# Tuning a helical minibinder against a BLUF domain protein

The target is a protein containing a BLUF domain, a fold known for sensing blue light through a flavin. The binding site spans strands, neighbouring loops and a helix near the end of the chain, forming a hydrophobic patch with a polar rim.

Target sequence: MPHTLCYVSSAKSSLTDLDIDHLFRVNKRNNTKYGISGILVYNYGNFLQILEGDKQTIYFLFEKISQDSRHNNIIKLIDASTDEHIFEGYDSGFVIVENSKKLNQLKKYLDWVKEAELNTVDKIINIVENFIVKK

The binder has 68 residues and lays two helices across this site.

Starting sequence: SRIRERIRRLKAAAKDFQTQILKKIDEIDEVDKGDKEEKKKKKEELRQLFNMYFKTNAAIDELEEQLQ

Computed backbone of the complex, before any changes:
Amino acid sequence: MPHTLCYVSSAKSSLTDLDIDHLFRVNKRNNTKYGISGILVYNYGNFLQILEGDKQTIYFLFEKISQDSRHNNIIKLIDASTDEHIFEGYDSGFVIVENSKKLNQLKKYLDWVKEAELNTVDKIINIVENFIVKK
Amino acid sequence: SRIRERIRRLKAAAKDFQTQILKKIDEIDEVDKGDKEEKKKKKEELRQLFNMYFKTNAAIDELEEQLQ
């Protein structure tokens, strides 16, 4: 059954840039291995992740994500069956978004997908736009 | 201890912000498509809630390190 899970969390302040980069690589590898599309956004020490795929697979991965000591303060923002996966056609299917260029590309992609009038797409756009802290 | 009590209060505040974030996301989803000013206002509120939540979490982490 098609499913979407979205959460935000905070990276442990003790993590180095190398720790974060390793986390990105492992996350992308695992999601690809299990056929999960989506994004992982890192901005100002905080994560936002969207997982699209099989419901049981997503719950298995989220349990492991929830036990990961490299971040804390996890909030599940979306946990719903969806008619469509919106990130399967985005780049390689699962994308790490860690700088302003990739974030802008993501926003443009979501604007393009918005025509589908899916309620979940509107929620995702609203969450992503307002997750980013501006100085 | 005083530090542990402050952590407890901050954790309670973080939980309250979490509840408000979830509510605000639903509120934005329910705004009439044609009411762009109301939607913009609620999106600004959501951004502020994320900021407060993340700052509260950072304060908790800093205090917890002091207990080490």

Nothing here is measured in a lab: both the structures and the effects on binding are computed predictions. Each variant is compared with its parent, the best design so far, and its substitutions carry forward only if it does better. Target residues are marked as such; all others belong to the binder.

## 1. What does N57D + E65Q do to affinity?

It sharply reduces predicted affinity. In the parent, N57 rests against target N73, while E65 only grazes target S13. The variant has no reliably modelled placement, so the loss cannot be traced to either substitution.

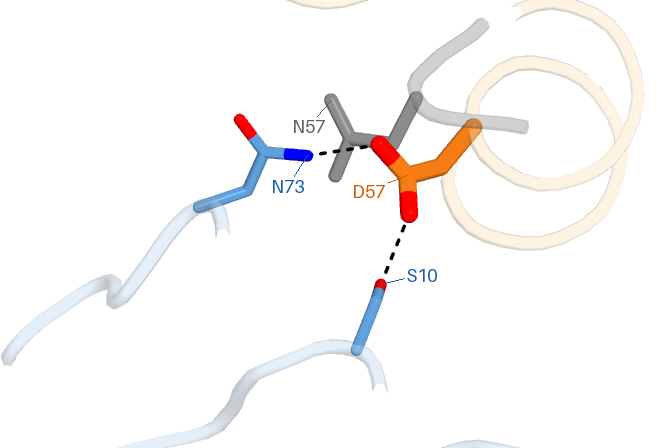
N57D beside target S10 and N73, with the old side chain gray, the new one orange and target residues blue. These views use one predicted model apiece and draw its polar contacts as dashes; the text follows the consensus of the predictions, so the two can differ.

## 2. How does I21V + N51I affect binding?

Unfavourably: predicted binding suffers. I21 sits at the edge of target I75 and L77, and N51 brushes target V133. These faint contacts do little to explain the loss, and the variant's position is uncertain.

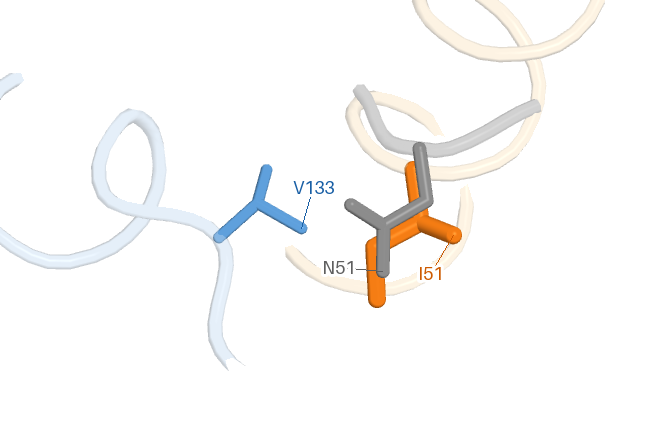
N51I near target V133.

## 3. What happens if we go with R47M + D61S?

Modelled binding gets weaker. R47 lies against target N130 and hydrogen bonds to it, while D61 skims target N72 and N73. Methionine lacks arginine's hydrogen bond donors, a possible cost, though there is no dependable structure to check.

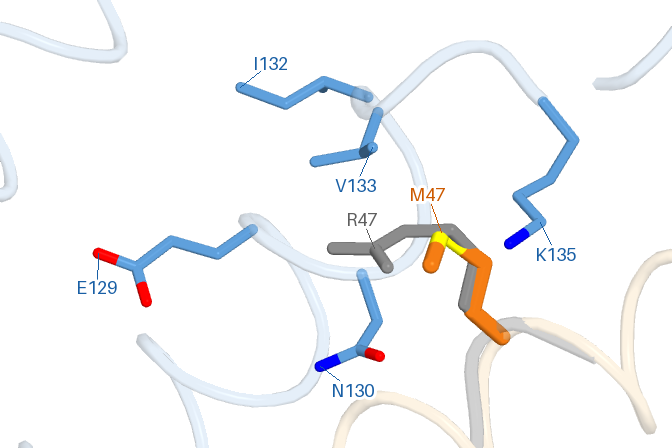
R47M among target E129, N130 and V133.

## 4. Would you expect L46M + Y53R to loosen the binder's hold?

Yes, the predicted hold loosens greatly. L46 leans on target N130, and Y53 both covers target I75 and hydrogen bonds to the backbone of target N73. Two more flexible side chains may fit these spots poorly, but their new contacts are unresolved.

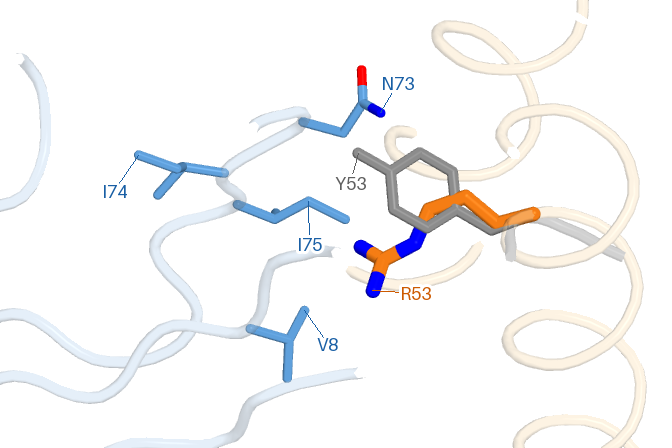
Y53R near target N73 and I75, with the variant laid onto the parent's pose.

## 5. With D29Q + K33R, does the binder become less sticky?

No, it is predicted to be about equally sticky. Both original residues hardly reach the target. Q29 now meets target K123 and hydrogen bonds to target N126 and the backbone of target N119, while R33, in the loop, also bonds to target N119. Exposed hydrogen bonds may gain little because they replace bonds to water. The parent stays.

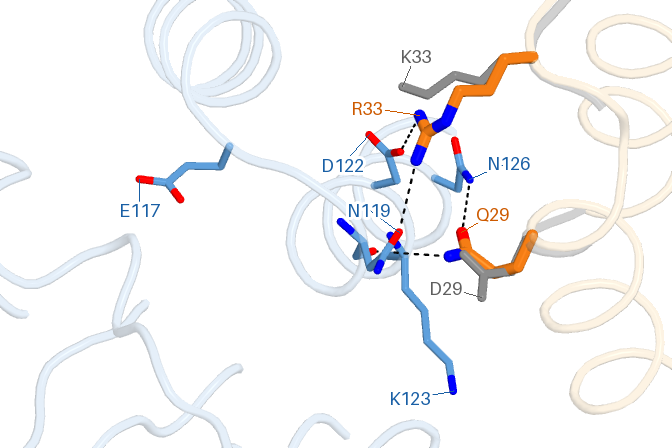
D29Q + K33R facing target N119, K123 and N126.

## 6. What does F50Y + N51D do to affinity?

It reduces computed affinity. F50 nestles among target V8, L77, N130 and F131, whereas N51 is peripheral. A tyrosine hydroxyl could be awkward in that largely hydrophobic pocket, but the variant cannot be placed with confidence and neither substitution is tested alone.

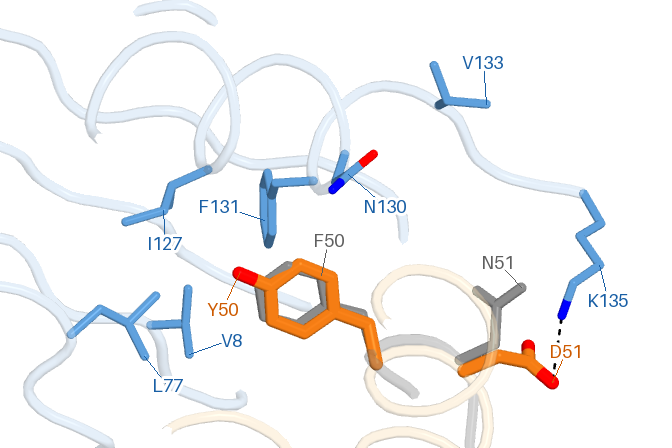
F50Y + N51D with target V8, L77, F131 and V133.

## 7. How does Q18N + K43D affect binding?

Very favourably: predicted binding improves by a large margin. N18 keeps glutamine's contact with target I75. On the second helix, K43 gives up a hydrogen bond to target N126 and a salt bridge to target E129, and D43 instead sits against target N130 and hydrogen bonds to it.

Elsewhere, R47 reaches target V133 and D61 bonds to target S13, while L22 loses target I75 and F50 loses target V8. A short carboxylate plausibly suits the target asparagine's amide, though the credit belongs to the pair. Both substitutions carry forward.

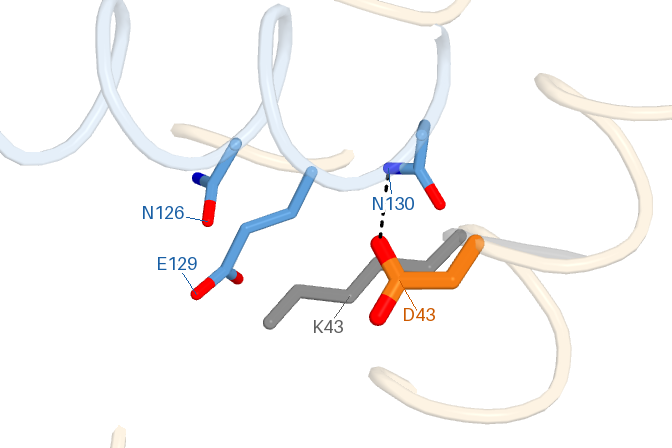
K43D beside target N126, E129 and N130.

## 8. What happens if we go with I28L + Y53K?

Predicted binding improves, and this becomes the parent. L28 rests on target N126 as isoleucine does, and L22 regains target I75. K53 loses tyrosine's packing and backbone hydrogen bond, making only glancing contact with the target. The contacts offer no clear explanation for the gain.

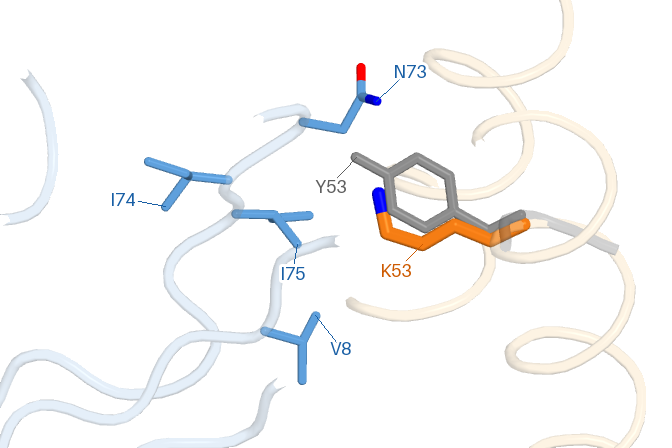
Y53K near target V8, N73 and I75.

## 9. Would you expect N51D + N57D to loosen the hold?

No, the modelled hold tightens, and both substitutions are kept. Position 51 still only grazes target K135. D57 retains the hydrogen bond to target S10 and the contact with target N73, though it no longer packs against that serine.

Aspartate may accept a stronger hydrogen bond at 57 or weakly attract the target lysine from 51. Both substitutions appear in earlier losing variants, so their partners or the parent seem to matter.

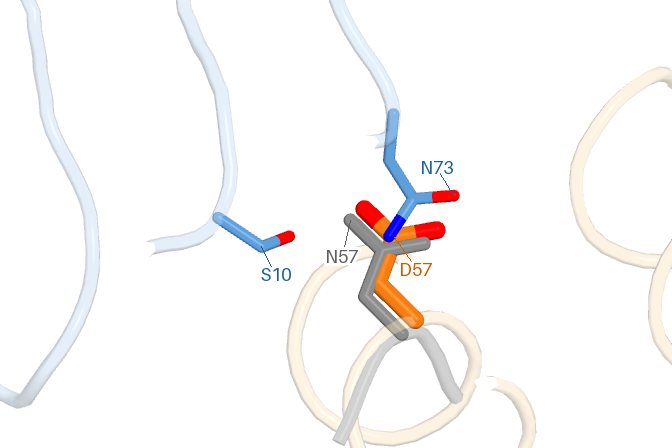
N57D with target S10 and N73.

## 10. With F50Q + E65D, does the binder become less sticky?

Yes, far less sticky in the prediction. In the parent, F50 contacts target L77, N130 and F131, and E65 hydrogen bonds to target S13. Trading an aromatic ring for a polar amide over hydrophobic residues is the likelier cause, although no trustworthy complex emerges to confirm it.

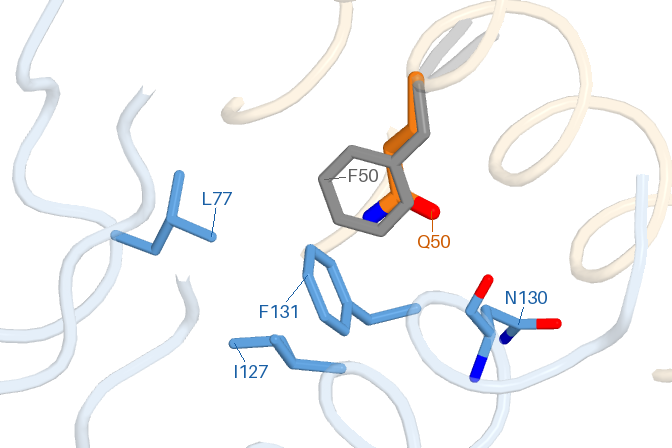
F50Q among target L77, N130 and F131, with the variant laid onto the parent's pose.

## 11. What does R47Y + K53L do to affinity?

It greatly reduces expected affinity. R47 bonds to target N130 and lies along target V133, and in this parent K53 bonds to the backbone of target N73. Leucine's side chain cannot make that bond, and a rigid tyrosine may not follow arginine's path. The variant's own contacts are uncertain.

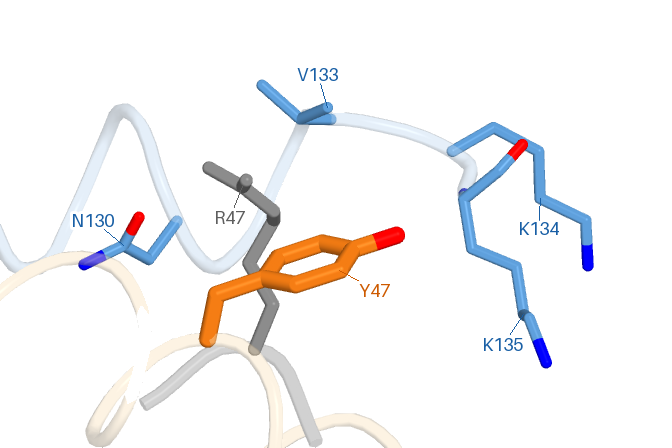
R47Y near target N130, V133 and K135.

## 12. How does L28Q + F54Y affect binding?

Very unfavourably: computed binding suffers badly. Q28 keeps its contact with target N126 and adds a hydrogen bond. Y54 still meets target N46 and F131 but loses target V8, perhaps because its hydroxyl shifts the ring. A new salt bridge from D29 to target K123 and a bond from D43 to target N126 do not rescue the pair.

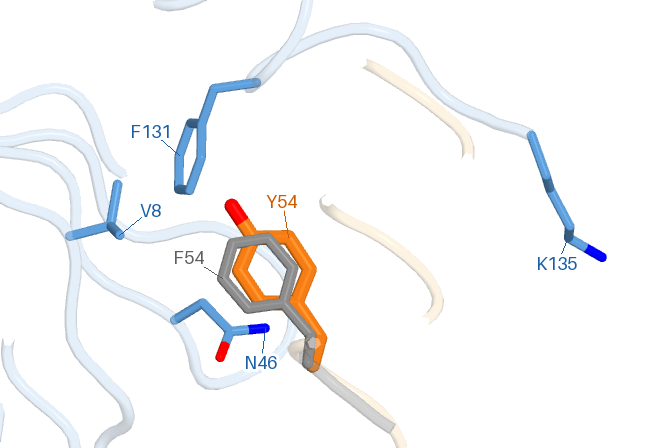
F54Y among target V8, N46 and F131.

## 13. What happens if we go with I21Y + L28E?

Predicted binding gets much weaker. I21 only brushes target L77, and L28 rests on target N126. Tyrosine may crowd the first helix, while glutamate puts charge where a nonpolar side chain fits. Without a reliable pose, both explanations remain guesses.

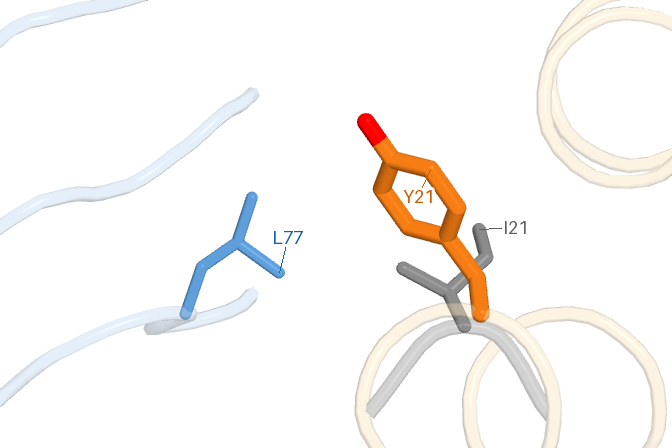
I21Y beside target L77, with the variant laid onto the parent's pose.

## 14. Would you expect D32P + E65A to loosen the hold?

No, the predicted hold is essentially unchanged, and the parent stays. Loop position 32 makes no lasting target contact either way. A65 drops the hydrogen bond to target S13, suggesting that this outlying bond is dispensable.

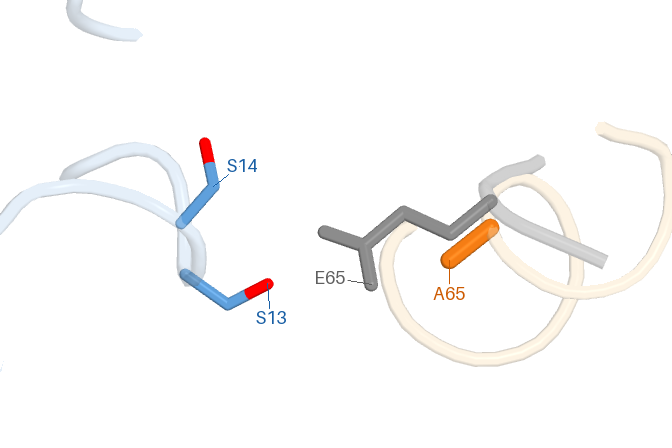
E65A near target S13 and S14.

## 15. With K53I + E65Y, does the binder become less sticky?

Yes, it is modelled as less sticky. I53 swaps the backbone bond to target N73 for packing against target I75, which L22 loses, and Y65 finds no steady partner. D57 gains a bond to target N73, but D29 comes close to the like charge of target D122. Since alanine is tolerated at 65, position 53 is the stronger suspect.

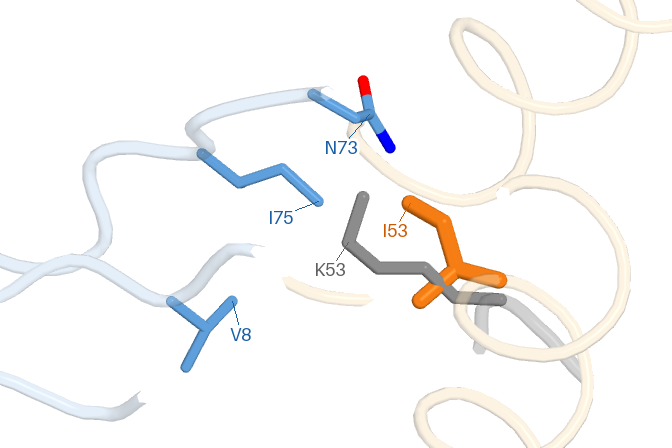
K53I with target V8, N73 and I75.

## 16. What does L28I + R47M do to affinity?

It lowers predicted affinity. I28 now only skims target N126 and N130. M47 preserves the packing against target N130 and V133 but loses arginine's hydrogen bond. R47M also features in variant 3's loss, which hints that its polar tip matters without isolating it.

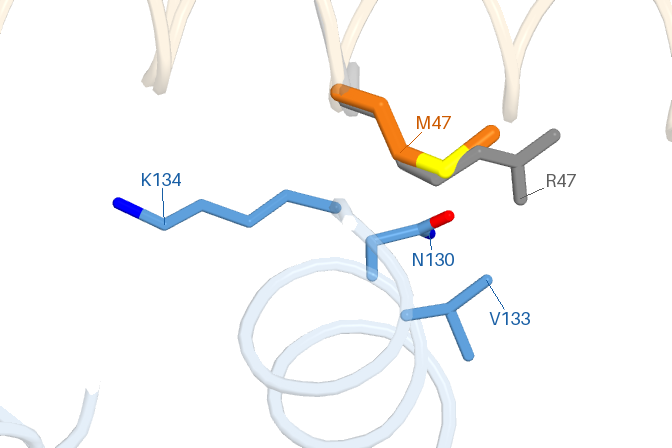
R47M beside target N130 and V133.

## 17. How does D57L + D61L affect binding?

Very unfavourably: modelled binding falls steeply. In the parent, D57 and D61 hydrogen bond to target S10 and N73 respectively. The variant adopts a different pose, with both leucines on target L77 and L61 also touching target K123 and I127. The new greasy surface may pull this end of the helix from the polar rim onto the hydrophobic patch.

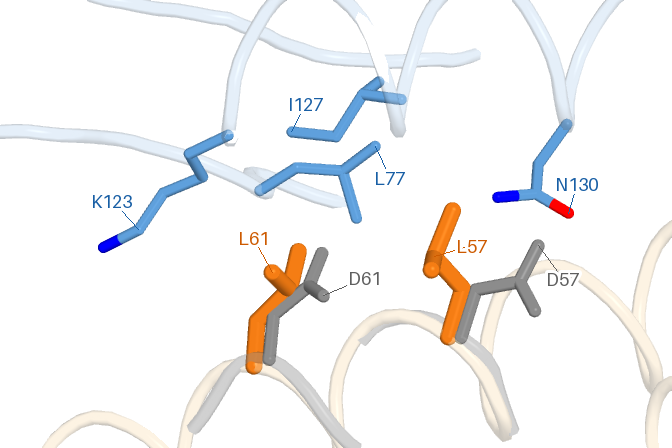
D57L + D61L with target L77, K123 and I127, the parent laid onto the new pose.

## 18. What happens if we go with K33M + L46A?

Computed binding gets far weaker. In this parent, K33 hydrogen bonds to target N119 and forms a salt bridge with target D122; methionine does neither. A46 still touches target N130, but L28 loses target N126 and F50 loses target F131, while K39 gains a bond to target N126. Lost charge pairing and looser packing could both contribute.

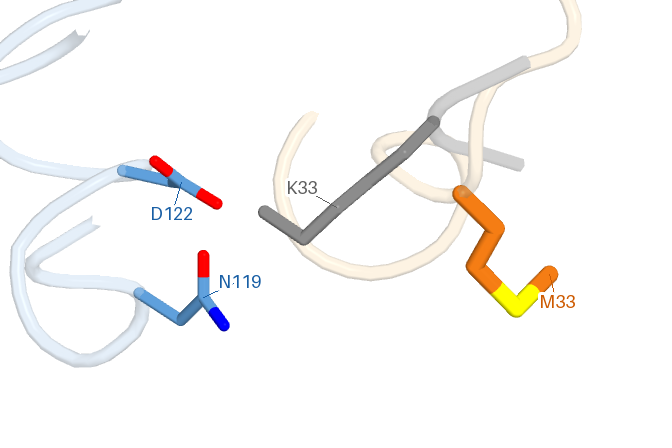
K33M near target N119 and D122.

## 19. Would you expect K33R + K53Q to loosen the hold?

Yes, the predicted hold loosens. R33 keeps both of lysine's interactions. Q53 exchanges the backbone bond to target N73 for contact with target I75, which L22 again loses, and E65 loses its bond to target S13. The resemblance to variant 15 points tentatively to position 53.

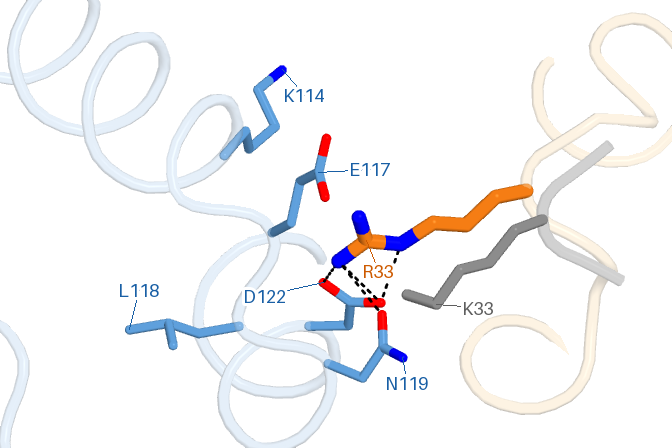
K33R with target E117, N119 and D122.

## What this target wants from a binder

The best design is variant 9, which carries Q18N + I28L + K43D + N51D + Y53K + N57D. It is predicted to bind far better than the start, with a confidently modelled interface.

Final sequence: SRIRERIRRLKAAAKDFNTQILKKIDELDEVDKGDKEEKKKKDEELRQLFDMKFKTDAAIDELEEQLQ

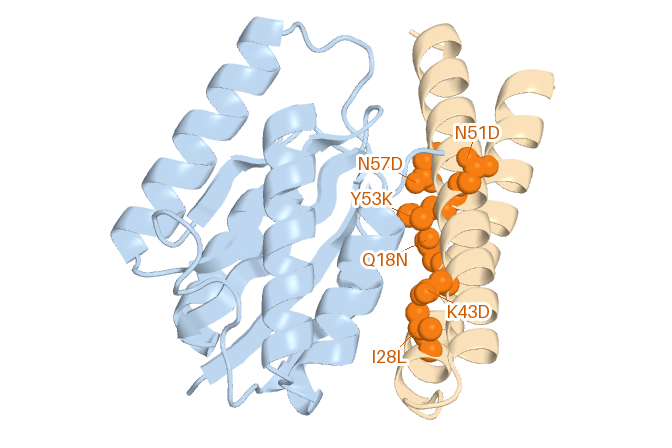
The final complex, with the target pale blue, the binder pale orange and side chains that differ from the start as orange spheres.

The predictions favour a hydrophobic centre. L22 and I25 together cover target I75, L77 and I127, while F50 and F54 cover target V8, L77 and F131. Leucines at 28 and 46 rest against target N126 and N130.

Around that centre, they favour polar side chains matched to particular partners. Short aspartates at 43, 57 and 61 accept hydrogen bonds from target N130, S10 and N73. Long donors R47 and K53 reach target N130 and the backbone of target N73, although the variant with arginine at 53 fares poorly. D26 and K33 pair with the opposite charges of target K123 and D122.

The predictions argue against adding polarity at 28, 50 or 54, and against hydrophobic replacements at 33, 47, 53, 57 or 61. Extra hydrogen bonds at the rim bring no assured gain. Because every variant changes two residues, these preferences are inferences from pairs, and whether any of the designs really binds remains unknown.